Side-chain swaps in a minibinder against Chloroflexota cysteine dioxygenase

The starting design was an 86-residue minibinder that sat with its third strand paired to a strand of the target, cysteine dioxygenase from Chloroflexota. All structures and binding effects described here were model predictions, not experimental findings.

Target sequence: MDKNDQINQFVEFSKEIIKTEGINEETLSKISKELSKLSNIEDLFRFGNHRGRGANAAESYVLYEDADPHGPVLQLAKFDGPTAIHNHGSWGALCGYIREQYYTQWIVEETDDTKVTQTLDTIIKPGDYVYWPDVPNDIHKQIPVEDDAWVIIYMGRNAFDTERIVYD

Starting binder sequence: LNSKYYTEESKVVVQEEGGNKVNVHYEITFKLPKRSRVVEAPFQYDLGDSEEKVEERRESALKRLMAMRKKMRKRAKEELERNAKQ

Predicted starting complex, target first:
Amino acid sequence: MDKNDQINQFVEFSKEIIKTEGINEETLSKISKELSKLSNIEDLFRFGNHRGRGANAAESYVLYEDADPHGPVLQLAKFDGPTAIHNHGSWGALCGYIREQYYTQWIVEETDDTKVTQTLDTIIKPGDYVYWPDVPNDIHKQIPVEDDAWVIIYMGRNAFDTERIVYD
Amino acid sequence: LNSKYYTEESKVVVQEEGGNKVNVHYEITFKLPKRSRVVEAPFQYDLGDSEEKVEERRESALKRLMAMRKKMRKRAKEELERNAKQ
């Protein structure tokens, strides 16, 4: 079973580039582009551990979870309706896998951390990818165009000990 | 125009998953006038795990949740004070 080669190669690539070049616009762009290559794998679900309904996702499959509980996590996720505008506690990347989602991305206003300004408004189709910076501007909203729309999501930290902020 | 208050809403969701796992998700939502702050403490166990093991994981999760609740109460009050000044 050759499921881990492409997933492991992605994870190794992302860890190496972060180690050598850090987290910034350029490295996040490279990571998200590499993530999008996983969208070409047929039946990616077979390589994941099913996790059912989570806090924000209607259903998910974990493709990779780091041995460090604060390390990265890679998963397939679907949503059964609009999410709130919310943060993640980590930088990340997202790629469309099945069907489409409306996607908006936001940053916190410099003078008032309760206000956010939209920086991206797009539709994510299979193979399209986006990325977001680390806290505090790790903010987005997703709205599936139709049922059973799936994305591949890569979080830089499995941040189990952080707050989650929900904006109006 | 009275921005002196926040509320706390607690939630627990228990879900059985395929593969004999149970997910327990504790959550406290602090609702403020302009945004919400959410703290979470999930834990998981196998259906075949001993009661002692399950309780150990539950106690660990609740301990983390209460520590975060204390921190978030402070942050919620600070945000209300900032908002009240404009």

Binder Ser36 and Val38 made backbone hydrogen bonds with target Val166 and Arg164. Around this pairing, basic binder residues met target Asp112, Asp113 and Glu163, while binder Glu27 and Glu40 formed salt bridges with target Arg164. The binder's first two strands touched target Gly52 to Ala55, and its helix rested on target Asp161 to Glu163. Below, residues belong to the binder unless assigned to the target.

1. The R35K candidate's predicted affinity was lower than that of the starting design. Arg35, on the third strand, had bonded to the backbone and carboxylate of target Asp113 and lain against target Thr114, Ile165 and Tyr167. The lysine variant could not be placed reliably. Since lysine keeps the positive charge, charge alone was apparently insufficient here.

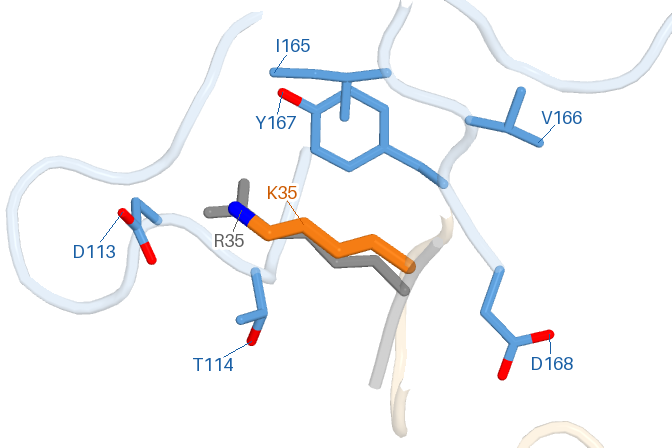
R35K beside target Asp113, Thr114, Ile165 and Tyr167, with the old side chain in gray, the new one in orange and target residues in blue. Each close-up shows one of several predicted models, with close polar atoms joined by dashes; the text goes by what most predictions agree on, which may be fewer bonds.

2. Introduced into the starting design, K34D+R35H+V39K impaired predicted binding. The swaps replaced loop residue Lys34, which had paired with target Asp112, along with Arg35 and Val39, the latter lying against target Glu163. No dependable pose emerged. An aspartate near the acidic target loop may have been repelled, but its effect was not isolated.

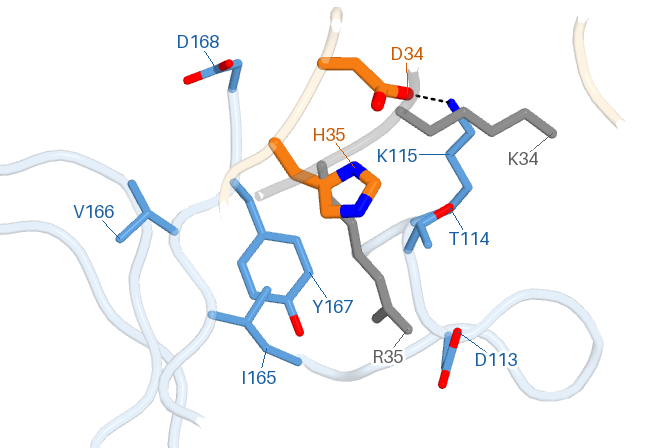
R35H and K34D near target Asp113, Thr114, Lys115 and Tyr167.

3. For Q15M+E79N, the model returned impaired binding relative to the start. Gln15, on the first strand, had rested against target Arg53, whereas helix residue Glu79 only grazed target Thr114. Losing the glutamine was thus the more plausible cause, although the variant's placement was too uncertain to confirm this.

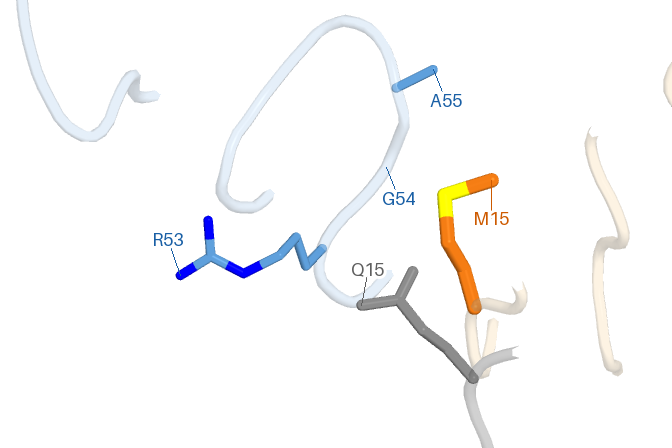
Q15M beside target Arg53, Gly54 and Ala55.

4. The E17D+N83D candidate's computed affinity was about the same as that of the start, which was retained. On the first strand, Glu17 had hydrogen-bonded to the backbone of target Gly52; the shorter Asp17 leaned on target His50 instead. In the helix, Asp83 lost a marginal contact with target Thr114. Gains elsewhere, including a bond from His25 to target Arg53, may have offset the lost salt bridges of Glu27 and Lys34.

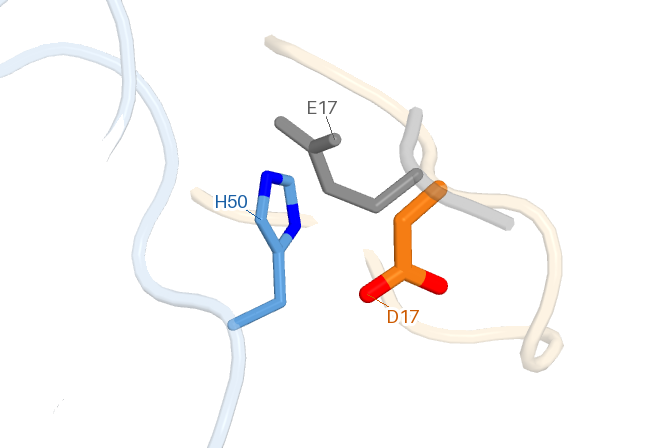
E17D beside target His50, with the old binder superimposed on the new pose.

5. Swapped into the starting design, E27R greatly boosted predicted binding and was carried forward. This second-strand position exchanged a salt bridge with target Arg164 for a like charge close to it, which did not explain the gain. New packing elsewhere may have contributed: His25 met target Phe160, Arg37 met target Ile165, and Val39 met target Asp161.

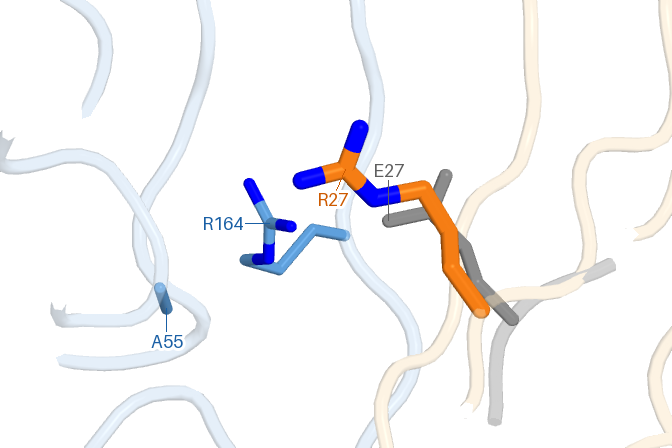
E27R beside target Ala55 and Arg164.

6. Model output for E17L showed greatly impaired binding compared with the best design so far. Glu17 had lain against target Arg51 and bonded to the backbone of target Gly52. A leucine side chain cannot form that bond, and in this background perhaps nothing compensated. The variant had no trustworthy pose.

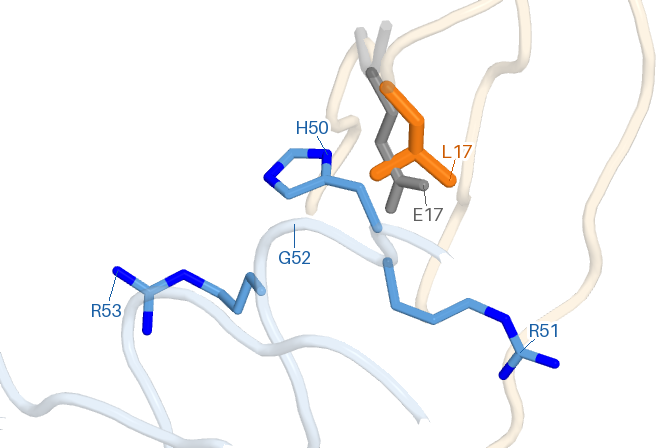
E17L near target His50 to Arg53, with the variant superimposed on the earlier design's pose.

7. The R37N+E40Q candidate's predicted affinity was far lower than that of the best design so far. Both third-strand swaps removed salt bridges, from Arg37 to target Glu163 and from Glu40 to target Arg164. The binder sat differently: Asn37 bonded to the backbones of target Thr114 and Val166, and the backbone partner of position 40 moved from target Asp161 to Arg164. This suggested a less favorable alignment of the paired strands.

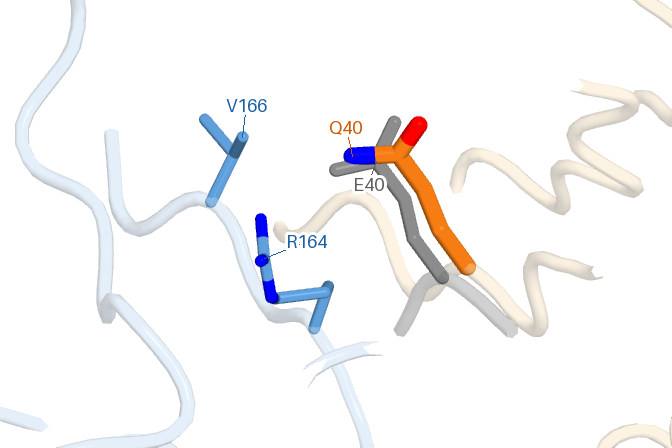
E40Q near target Arg164 and Val166, with the old binder superimposed on the new pose.

8. Added to the best design so far, E17L+G18D+E40N improved modelled binding, and all three swaps were kept. Leu17 settled against target His50 and Gly52. Loop residue Asp18 hydrogen-bonded to target His50, where glycine had made no stable contact. Asn40 gave up the salt bridge with target Arg164 and paired with the backbone of target Thr162. Because E17L alone had been harmful, its companions presumably accommodated or outweighed it.

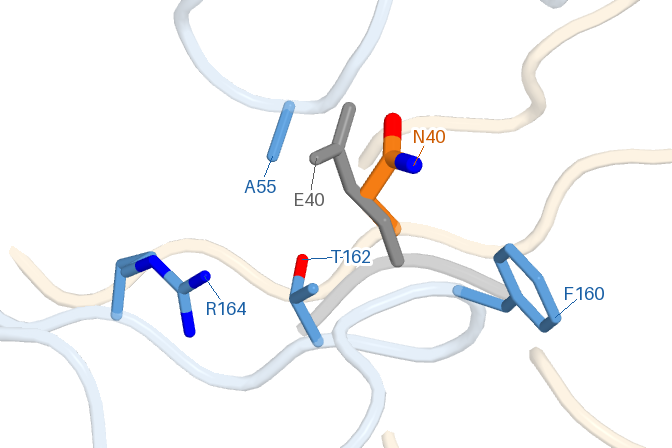
E40N among target Ala55, Phe160, Thr162 and Arg164.

9. For H25N+R58L, the model gave much weaker binding than for candidate 8. His25, on the second strand, had bonded to the backbone of target Arg53 and touched target Gly54. In the altered pose, Asn25 merely brushed target Pro82. Helix position 58 had no lasting target contact before or after, making the lost histidine the likelier cause.

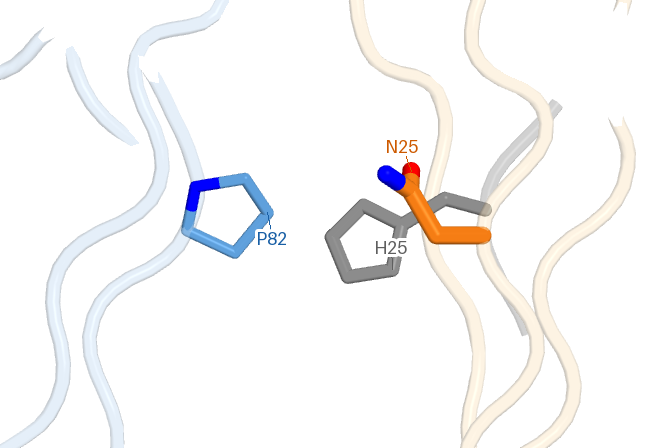
H25N near target Pro82, with the old binder superimposed on the new pose.

10. The Q15I+R75G+E79L candidate's expected affinity was far below that of the best design so far, and its placement was unresolved. Isoleucine could not reproduce the hydrogen bonds from Gln15 to target Glu59 and the Arg53 backbone. Gly75 removed a salt bridge with target Glu163 and may have loosened the helix, while Glu79 had been peripheral.

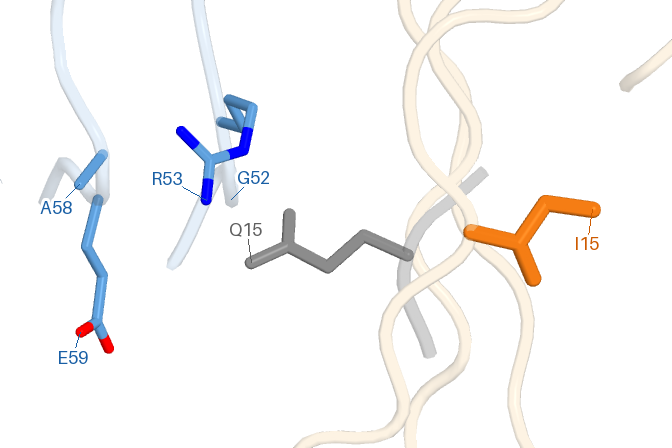
Q15I among target Gly52, Arg53, Ala58 and Glu59.

11. Swapped into the best design so far, R27E+R37L strengthened predicted binding and was carried forward. The restored Glu27 regained its salt bridge with target Arg164, whereas Arg27 had only skimmed target Gly54 and Ala55. Arg37 had already lost its bridge to target Glu163, and leucine preserved the remaining contact with target Ile165. A nonpolar side chain plausibly suited that neighbor, but the two contributions could not be separated.

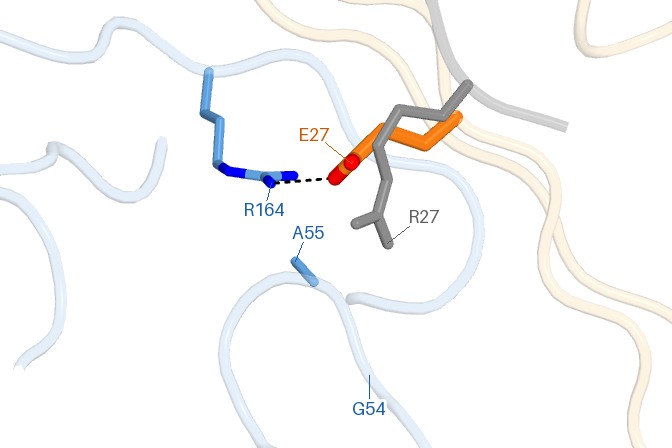
R27E beside target Gly54, Ala55 and Arg164.

12. Model output for R35M+P42A showed essentially unaltered binding, so candidate 11 remained the best design so far. Met35 lost arginine's bonds to target Asp113 but still lay against target Thr114 and Ile165. Further along the strand, Ala42 traded proline's contact with target Phe160 for a backbone hydrogen bond to target Asp161. Either packing sufficed at position 35 or the swaps offset each other.

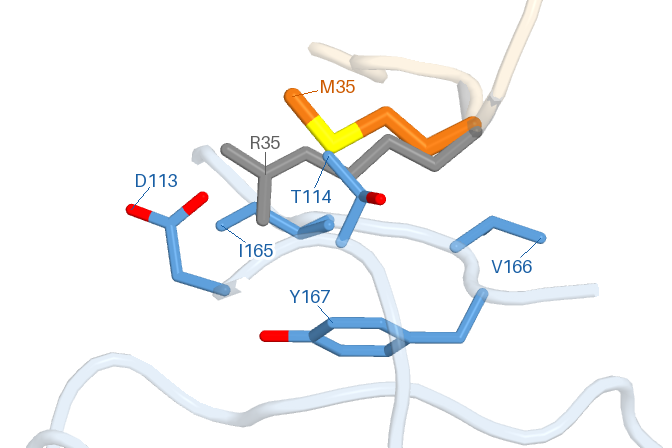
R35M beside target Asp113, Thr114, Ile165 and Tyr167.

13. The K21Q+M72N candidate's predicted affinity roughly matched that of the best design so far, and it was not adopted. Lys21, on the second strand, had hydrogen-bonded to target Asn49 and His50; Gln21 scarcely reached the latter. In the helix, Asn72 replaced packing against target Glu163 with a hydrogen bond, possibly balancing the loss.

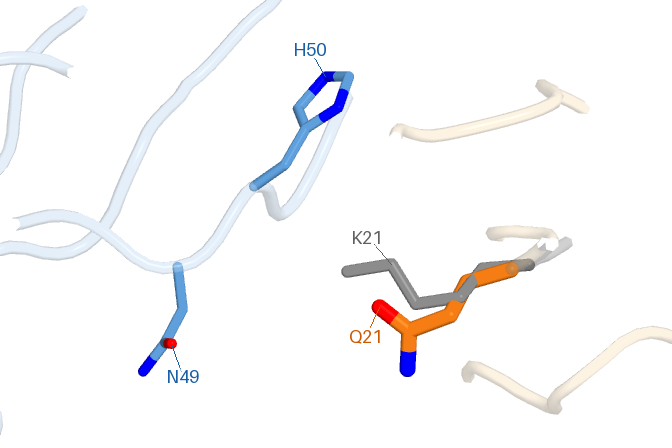
K21Q beside target Asn49 and His50.

14. Introduced into the best design so far, H25N+N40D+M68L severely impaired computed binding. Asn25 kept little of histidine's contact with target Arg53. Asp40 gained a salt bridge with target Arg164 but lost asparagine's contacts with target Ala55 and Phe160. Helix residue Leu68 touched target Glu163 but no longer Asp161. The added charge pair seemingly could not repay these losses.

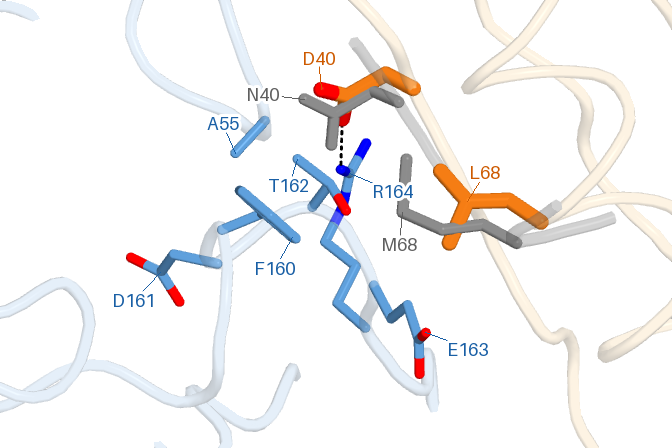
N40D and M68L near target Ala55 and Phe160 to Arg164.

15. For K21N+A41L+R64P, the model returned far weaker binding than for the best design so far. None of the new residues held a steady target contact. The hydrogen bonds of Lys21 disappeared, as did the glancing contacts of Ala41 and the salt bridge from Arg64 to target Asp161. Since replacing Lys21 had been tolerated in candidate 13, the proline in the helix was a reasonable suspect.

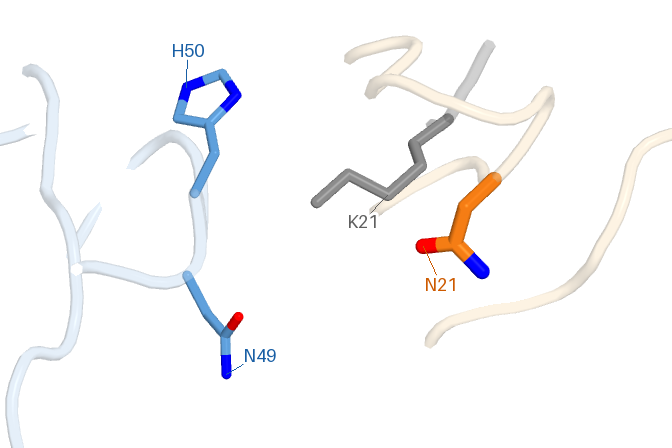
K21N beside target Asn49 and His50.

16. The Q15E+L17I+H25N candidate's modelled affinity was lower than that of the best design so far. Glu15 kept a bond to the backbone of target Arg53 but lost the one to target Ala58. Ile17 lacked leucine's contact with target Arg51, and Asn25 only grazed target Gly54. Together, the swaps probably left this target segment less well covered.

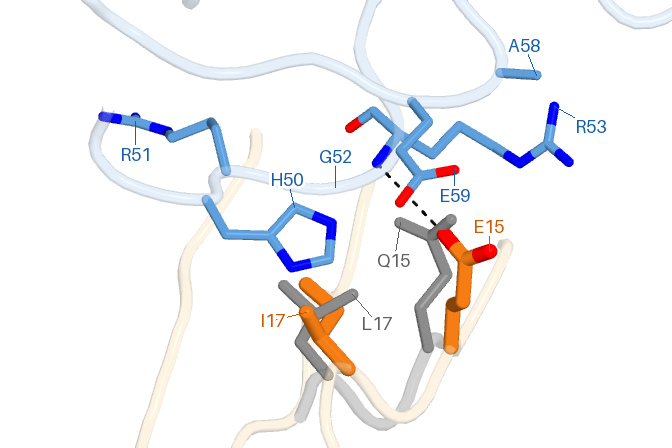
Q15E and L17I near target His50 to Arg53, Ala58 and Glu59.

17. Swapped into the best design so far, H25F+K71R left predicted binding about the same and was not kept. Phe25 spread across target Arg53, Gly54 and Ala55, where histidine had contacted the arginine. In the helix, Arg71 preserved lysine's salt bridge with target Glu163. Conserving a ring and a positive charge may explain the tolerance.

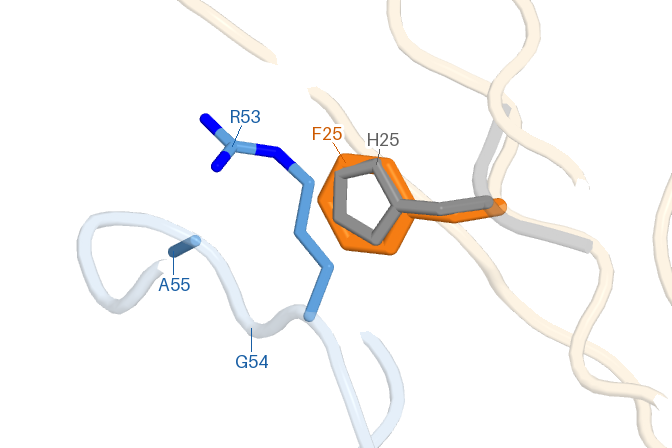
H25F beside target Arg53, Gly54 and Ala55.

The best design overall was candidate 11, which differed from the start by E17L+G18D+R37L+E40N. Its predicted binding was far better than the starting design's, and its interface was modelled with confidence.

Final binder sequence: LNSKYYTEESKVVVQELDGNKVNVHYEITFKLPKRSLVVNAPFQYDLGDSEEKVEERRESALKRLMAMRKKMRKRAKEELERNAKQ

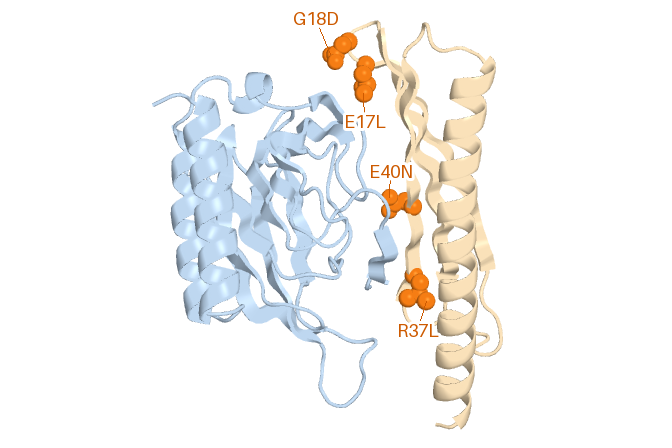
The final complex, with the target in pale blue, the binder in pale orange and side chains that differ from the start as orange spheres.

The predictions favored a binder strand paired through positions 36, 38 and 40 with target Val166, Arg164 and Thr162. In the best design, Leu37 supplied nonpolar packing against target Ile165, and Asn40 offered an amide suited to both donating and accepting hydrogen bonds. Position 35 accommodated arginine or, alongside P42A, methionine, both lying against target Thr114 and Ile165. Basic helix residues Arg64, Lys71 and Arg82 complemented target Asp161, Glu163 and Asp113.

Along target His50 to Ala55, the predictions favored glutamine at binder position 15, Leu17 accompanied by Asp18 and Asn40, and a histidine or phenylalanine ring at 25. They disfavored Lys35 and Leu17 as lone swaps. Candidates that replaced Gln15, carried Asn25, or put glycine or proline in the helix also fared worse, although those swaps always came with others. Salt bridges alone were a poor guide: arginine at 27 was strongly preferred in the starting background, yet the best design paired Glu27 with target Arg164.